Designing an antibody Fv against a BolA/IbaG family protein

The target is a BolA/IbaG family iron-sulfur metabolism protein from Betaproteobacteria, possibly a single domain of it: MTSNDIKQSIIEKLECEFVEILGEDGAHFEGTIVSSLFEGLNRVKQHQLVFNALGDKMKSDIHALSMKTYTPNEWDQLKT

The starting binder is an antibody Fv with heavy and light variable domains: VH: EVKLHQSGAELVNPGASVKISCKAPGYNLTNHFIEWVKQRPGHGLEWIGEILPIGDFTNYNEKFKDKATFTADTSSNTAYMQLSSLTSDDSAVYYCAKDDGPYWGQGTTVTVSS VL: DIELTQSPSSMYASLGERVTITCKASQDIDKYLNWFQQKPGKSPKTLIYHADNLADGVPSRFSGSGSGQDYSLIISSLEFEDMGIYYCLQYLDYPLTFGGGTKLELK

Binder residues carry the prefix H: or L: and are numbered sequentially along each chain, while target residues have no prefix. All structures and changes in binding described here are computed, and none has been checked by experiment.

The site combines helical residues K13, L37, R43, K45, Q48, L49, N52 and A53 with loop residues L14, E39, G40, L41 and N42. In the starting model, H:E35, H:E50 and H:D100 form salt bridges with K45. CDR-H1 reaches from K13 and L14 across to L41 and Q48, CDR-H2 lies along the helix from Q48 to A53, and the light chain meets L41 and N42. Each mutant is made from the running best, initially the starting design, and compared with it.

1. Could you say whether F to S at position H:57 is a favourable change for binding the target? Result: Yes, it is predicted to be favourable. In CDR-H2, the ring of H:F57 rests against Q48, whereas serine hydrogen-bonds to Q48 and N52. These target side chains both end in amides, so a small hydroxyl group probably suits them better than a nonpolar ring. This mutant becomes the running best.

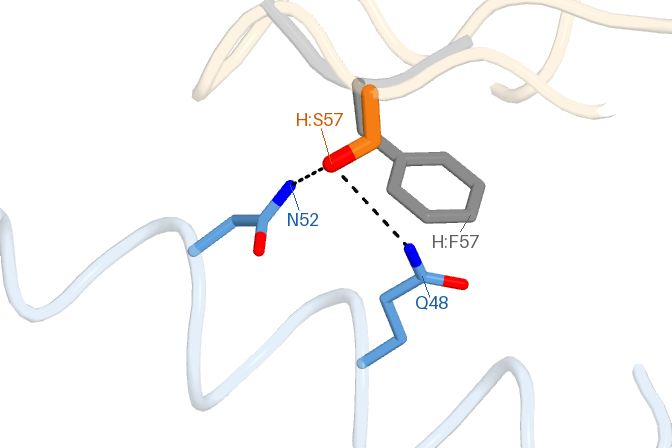
F to S at position H:57 beside Q48 and N52, with the old side chain in gray, the new one in orange and target residues in blue. Dashes in these pictures mark polar contacts in a single prediction; the discussion ignores those that don't recur across predictions.

2. Would L to I at position H:52 likely compromise the binder's hold on the target? Result: Yes, the hold is predicted to weaken. H:L52, in CDR-H2, lies against L49 and N52, but isoleucine reaches only L49. It branches closer to the backbone than leucine, which may make it the wrong shape to span the pair. Leucine stays.

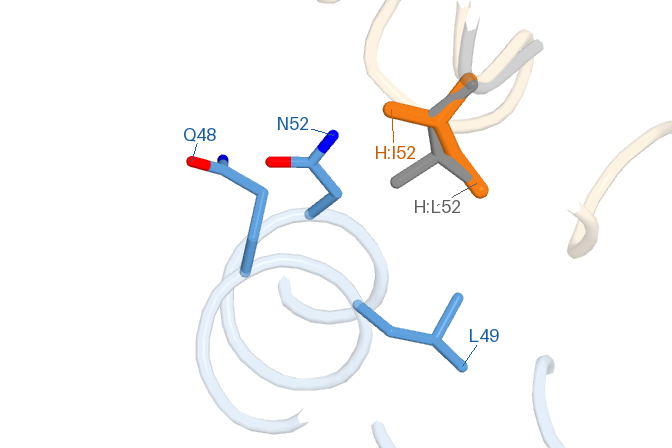
L to I at position H:52, shown with Q48, L49 and N52.

3. Thinking about F to Y at position H:33: is it worth it? Result: Probably not; binding is predicted to fall. This CDR-H1 phenylalanine nestles against L41, K45 and Q48. Tyrosine keeps L41 and K45 and adds a hydrogen bond to the K45 backbone, but loses Q48. Making room for the hydroxyl may cost more in packing than the bond repays, and phenylalanine is retained.

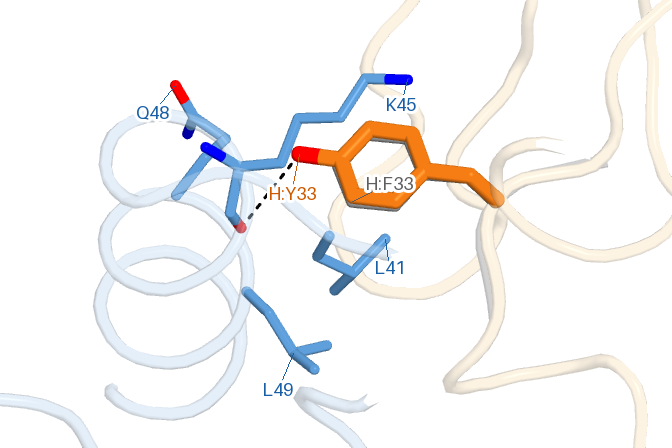
F to Y at position H:33, shown with L41, K45, Q48 and L49.

4. Is I to L at position H:54 harmful or helpful to the complex? Result: Helpful, according to the prediction. Either residue at this CDR-H2 position sits against N52 and A53 and hydrogen-bonds to N52 through its own backbone. The contacts therefore do not explain the gain, though leucine may fit the surface or the loop more comfortably. The substitution joins H:S57 in the running best.

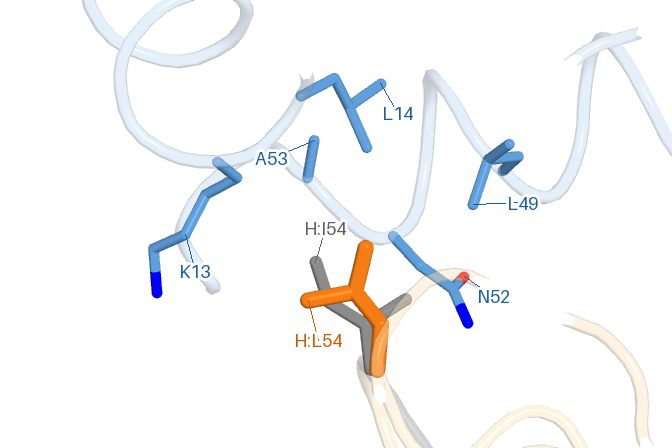
I to L at position H:54, shown with K13, L14, L49, N52 and A53.

5. Could you say whether P to L at position H:53 favours binding? Result: No, it is predicted to be unfavourable. Neither residue makes lasting contact with the target, and although neighbouring H:L52 gains contact with Q48, that does not account for a loss. Proline restricts the backbone, so it may hold CDR-H2 in a useful shape. It remains in place.

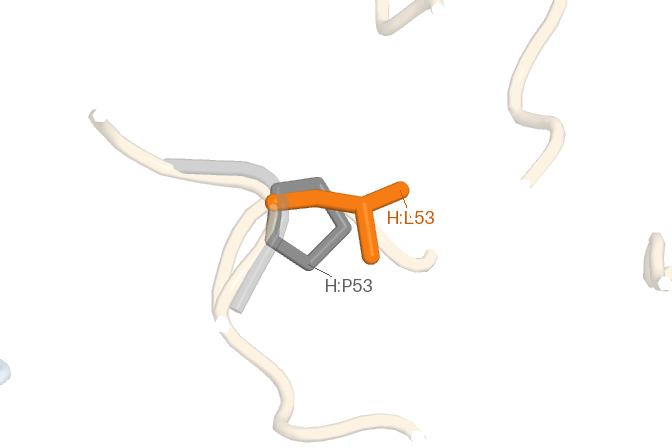
P to L at position H:53, with no target residue close enough to be drawn.

6. Would S to R at position H:57 likely compromise the hold on the target? Result: Yes, a large loss of binding is predicted. Serine hydrogen-bonds to N52 in the running best, while the arginine mutant cannot be modelled in a reliable arrangement, leaving its contacts unknown. A long, positively charged side chain may be hard to accommodate where serine fits. Serine is kept.

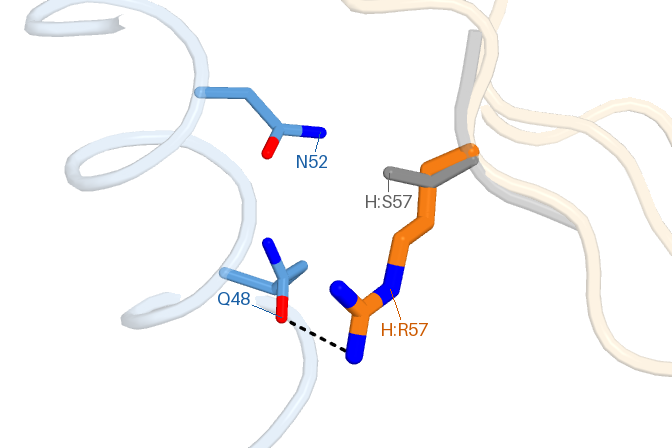
S to R at position H:57, shown with Q48 and N52.

7. What about L to I at position H:52 now that H:L54 is present: is it worth it? Result: Probably not; binding is again predicted to fall. As before, isoleucine holds on to L49 but gives up the contact that leucine makes with N52. The preference for leucine survives the nearby substitution, and the running best is unchanged.

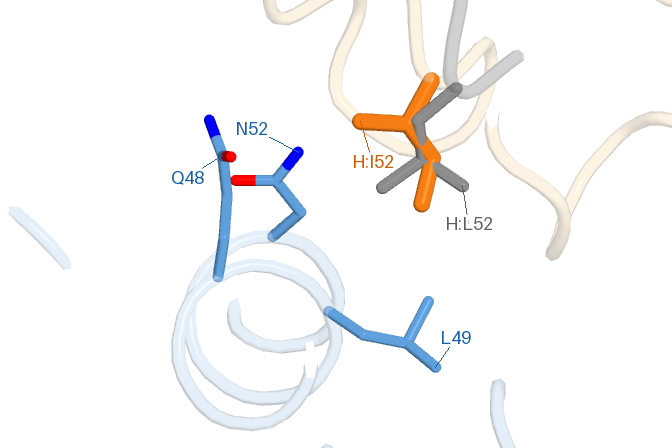
L to I at position H:52 in the H:L54 background, shown with Q48, L49 and N52.

8. Is D to Q at position H:100 harmful or helpful? Result: Neither; the predicted effect is roughly neutral. In the running best, this CDR-H3 aspartate leans on G40 and no longer shows its starting salt bridge to K45. Glutamine only grazes G40, L41 and K45. The charge here seems to contribute little, perhaps because other acidic residues already serve K45. The substitution is not adopted.

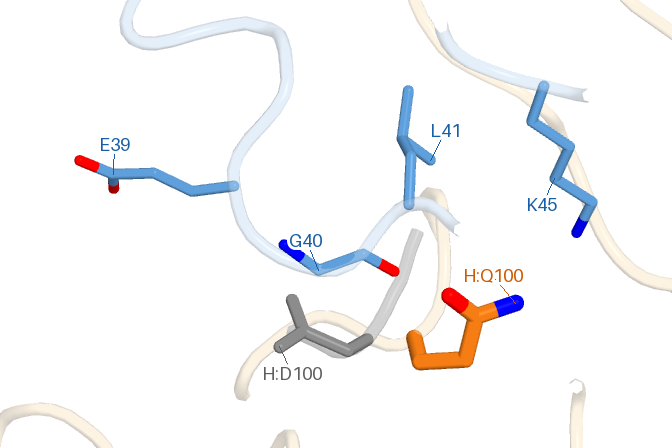
D to Q at position H:100, shown with E39, G40, L41 and K45.

9. Is S to K at position H:57 a favourable change for binding? Result: No, it is predicted to be strongly unfavourable. Serine's hydrogen bond to N52 disappears, and lysine merely brushes Q48 and N52. Together with the arginine mutant, this suggests that long, positive side chains cannot engage these nearby amides as a short hydroxyl does. Serine stays.

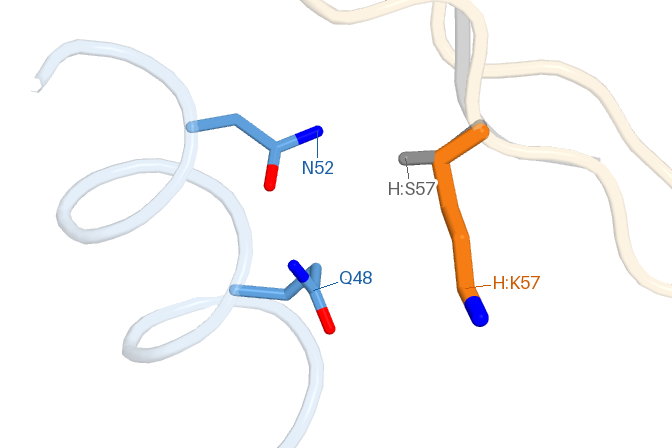
S to K at position H:57, shown with Q48 and N52.

10. Would N to E at position H:31 likely loosen the binder's hold? Result: Yes, a weaker hold is predicted. H:N31, in CDR-H1, hydrogen-bonds to the K13 backbone and lies against L14 and L37. Glutamate retains only the L37 contact and brings its negative charge close to the target's E15. Repulsion between these like charges is a plausible cause, and asparagine is kept.

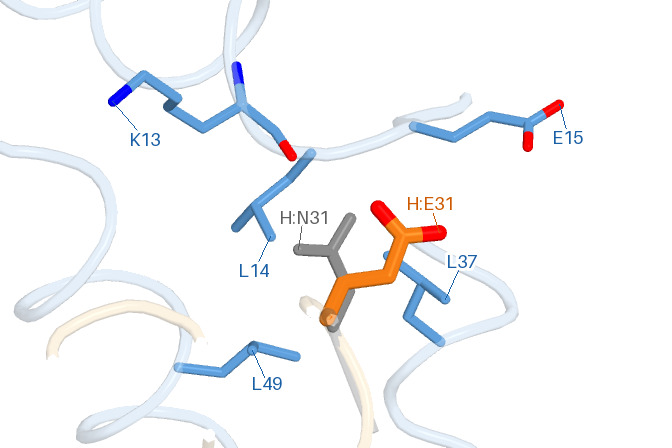
N to E at position H:31, shown with K13, L14, E15, L37 and L49.

11. Thinking about N to Y at position H:31: would that be worthwhile? Result: Probably not; binding is expected to drop. Tyrosine preserves the hydrogen bond to the K13 backbone and the contacts with L14 and L37, and also presses against K13. Elsewhere, H:D100 comes to rest on K45. These contacts do not explain the loss, though the bulky ring may carry a cost in strain. The running best stands.

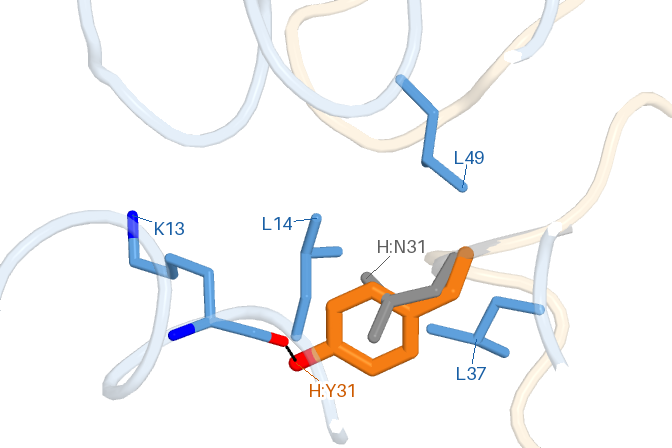
N to Y at position H:31, shown with K13, L14, L37 and L49.

12. Does N to A at position H:31 harm or help the complex? Result: Neither; it is predicted to be about neutral. Alanine keeps L37 but loses L14 and the hydrogen bond to K13, while H:L54 picks up contact with K13. That hydrogen bond thus appears dispensable, which points to charge and bulk as the likelier problems with glutamate and tyrosine. With no gain, asparagine remains.

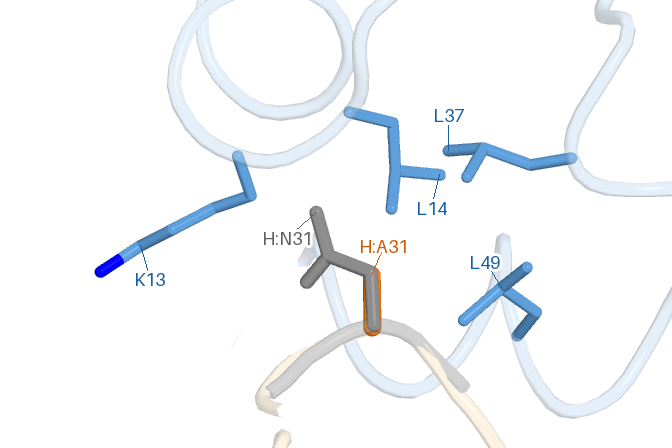
N to A at position H:31, shown with K13, L14, L37 and L49.

13. Could you say whether L to Y at position L:96 is favourable for binding? Result: Yes, the prediction is favourable. The leucine in CDR-L3 makes only glancing contact with K45, whereas tyrosine hydrogen-bonds to N42 and K45. Its longer reach and hydroxyl tip probably let it engage polar groups that leucine cannot. This mutant becomes the running best, carrying H:S57 and H:L54 with it.

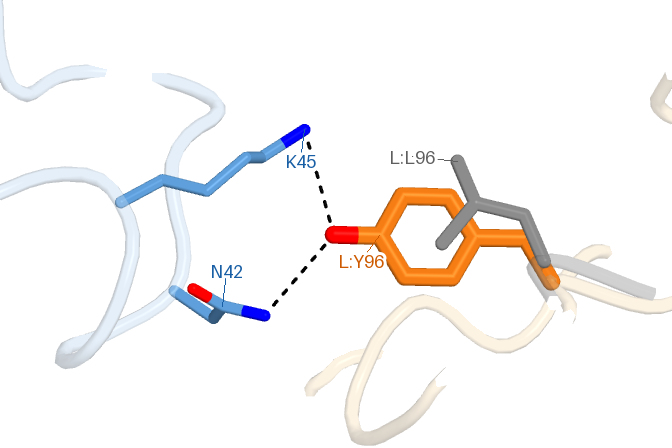
L to Y at position L:96, shown with N42 and K45.

14. Would S to Y at position H:57 likely compromise the hold? Result: Yes, binding is predicted to weaken. Serine here hydrogen-bonds to Q48 and N52, while tyrosine simply rests on Q48, as the original phenylalanine does. A hydroxyl alone is apparently not enough, and may need to sit close to the backbone to meet these amides. Serine is retained.

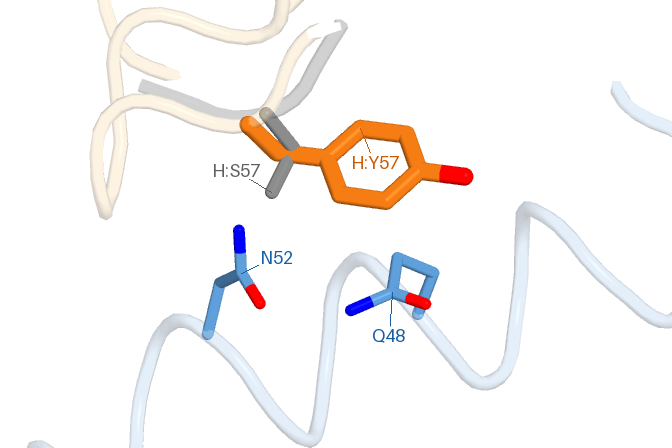
S to Y at position H:57, shown with Q48 and N52.

15. What about E to Y at position H:50: is it worth making? Result: Probably not; a fall in binding is predicted. At the start of CDR-H2, H:E50 lies against K45 and forms a salt bridge with it. Tyrosine keeps the packing and hydrogen-bonds to Q48, but cannot pair with the charge. Elsewhere, L:Y49 gains a hydrogen bond to E39 and L:Y91 loses contact with L41. The missing salt bridge is the likeliest cause, perhaps along with that lost packing, and glutamate stays.

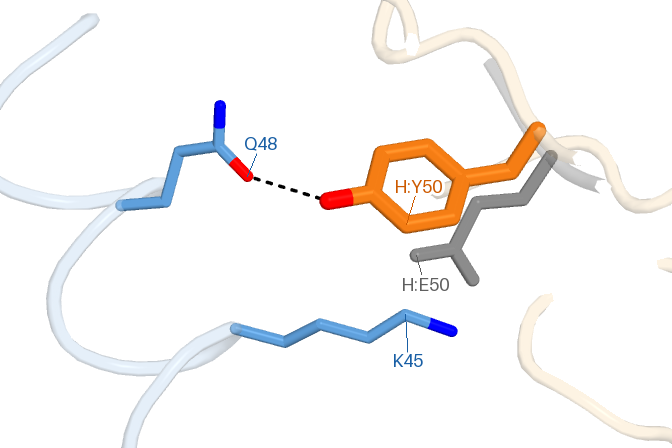
E to Y at position H:50, shown with K45 and Q48.

The best design overall is mutant 13, which combines F to S at position H:57, I to L at position H:54 and L to Y at position L:96. It is predicted to bind far better than the starting design, and its interface is modelled with confidence.

Its sequence is: VH: EVKLHQSGAELVNPGASVKISCKAPGYNLTNHFIEWVKQRPGHGLEWIGEILPLGDSTNYNEKFKDKATFTADTSSNTAYMQLSSLTSDDSAVYYCAKDDGPYWGQGTTVTVSS VL: DIELTQSPSSMYASLGERVTITCKASQDIDKYLNWFQQKPGKSPKTLIYHADNLADGVPSRFSGSGSGQDYSLIISSLEFEDMGIYYCLQYLDYPYTFGGGTKLELK

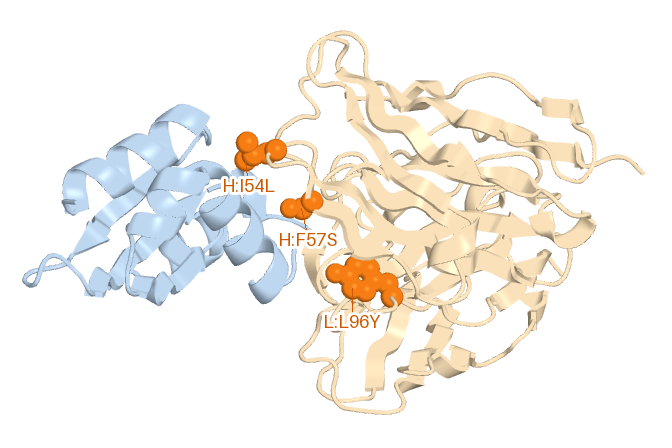
The whole final complex, with the target in pale blue, the binder in pale orange and the side chains that differ from the start as orange spheres.

What does this target want from a binder? The predictions favour surrounding K45 with acidic H:E35 and H:E50, the ring of H:F33 and the hydroxyl of L:Y96. That tyrosine also engages N42, alongside L:Y32 and the backbones of L:Y91 and L:L92, while H:F33, H:D99 and L:Y91 cover L41. Of these positions, only H:33, H:50 and L:96 are tested by substitution. Along the helix from Q48 to A53, the models favour leucine over isoleucine at H:52 and H:54, proline between them, and a small, polar serine at H:57. Asparagine or alanine serves at H:31, and aspartate or glutamine at H:100.

The predictions argue against aromatic and especially long, positive side chains at H:57, against negative charge or a bulky ring at H:31, and against tyrosine at H:33 or H:50. A new hydrogen bond appears to help most when it costs no well-fitted packing or useful salt bridge.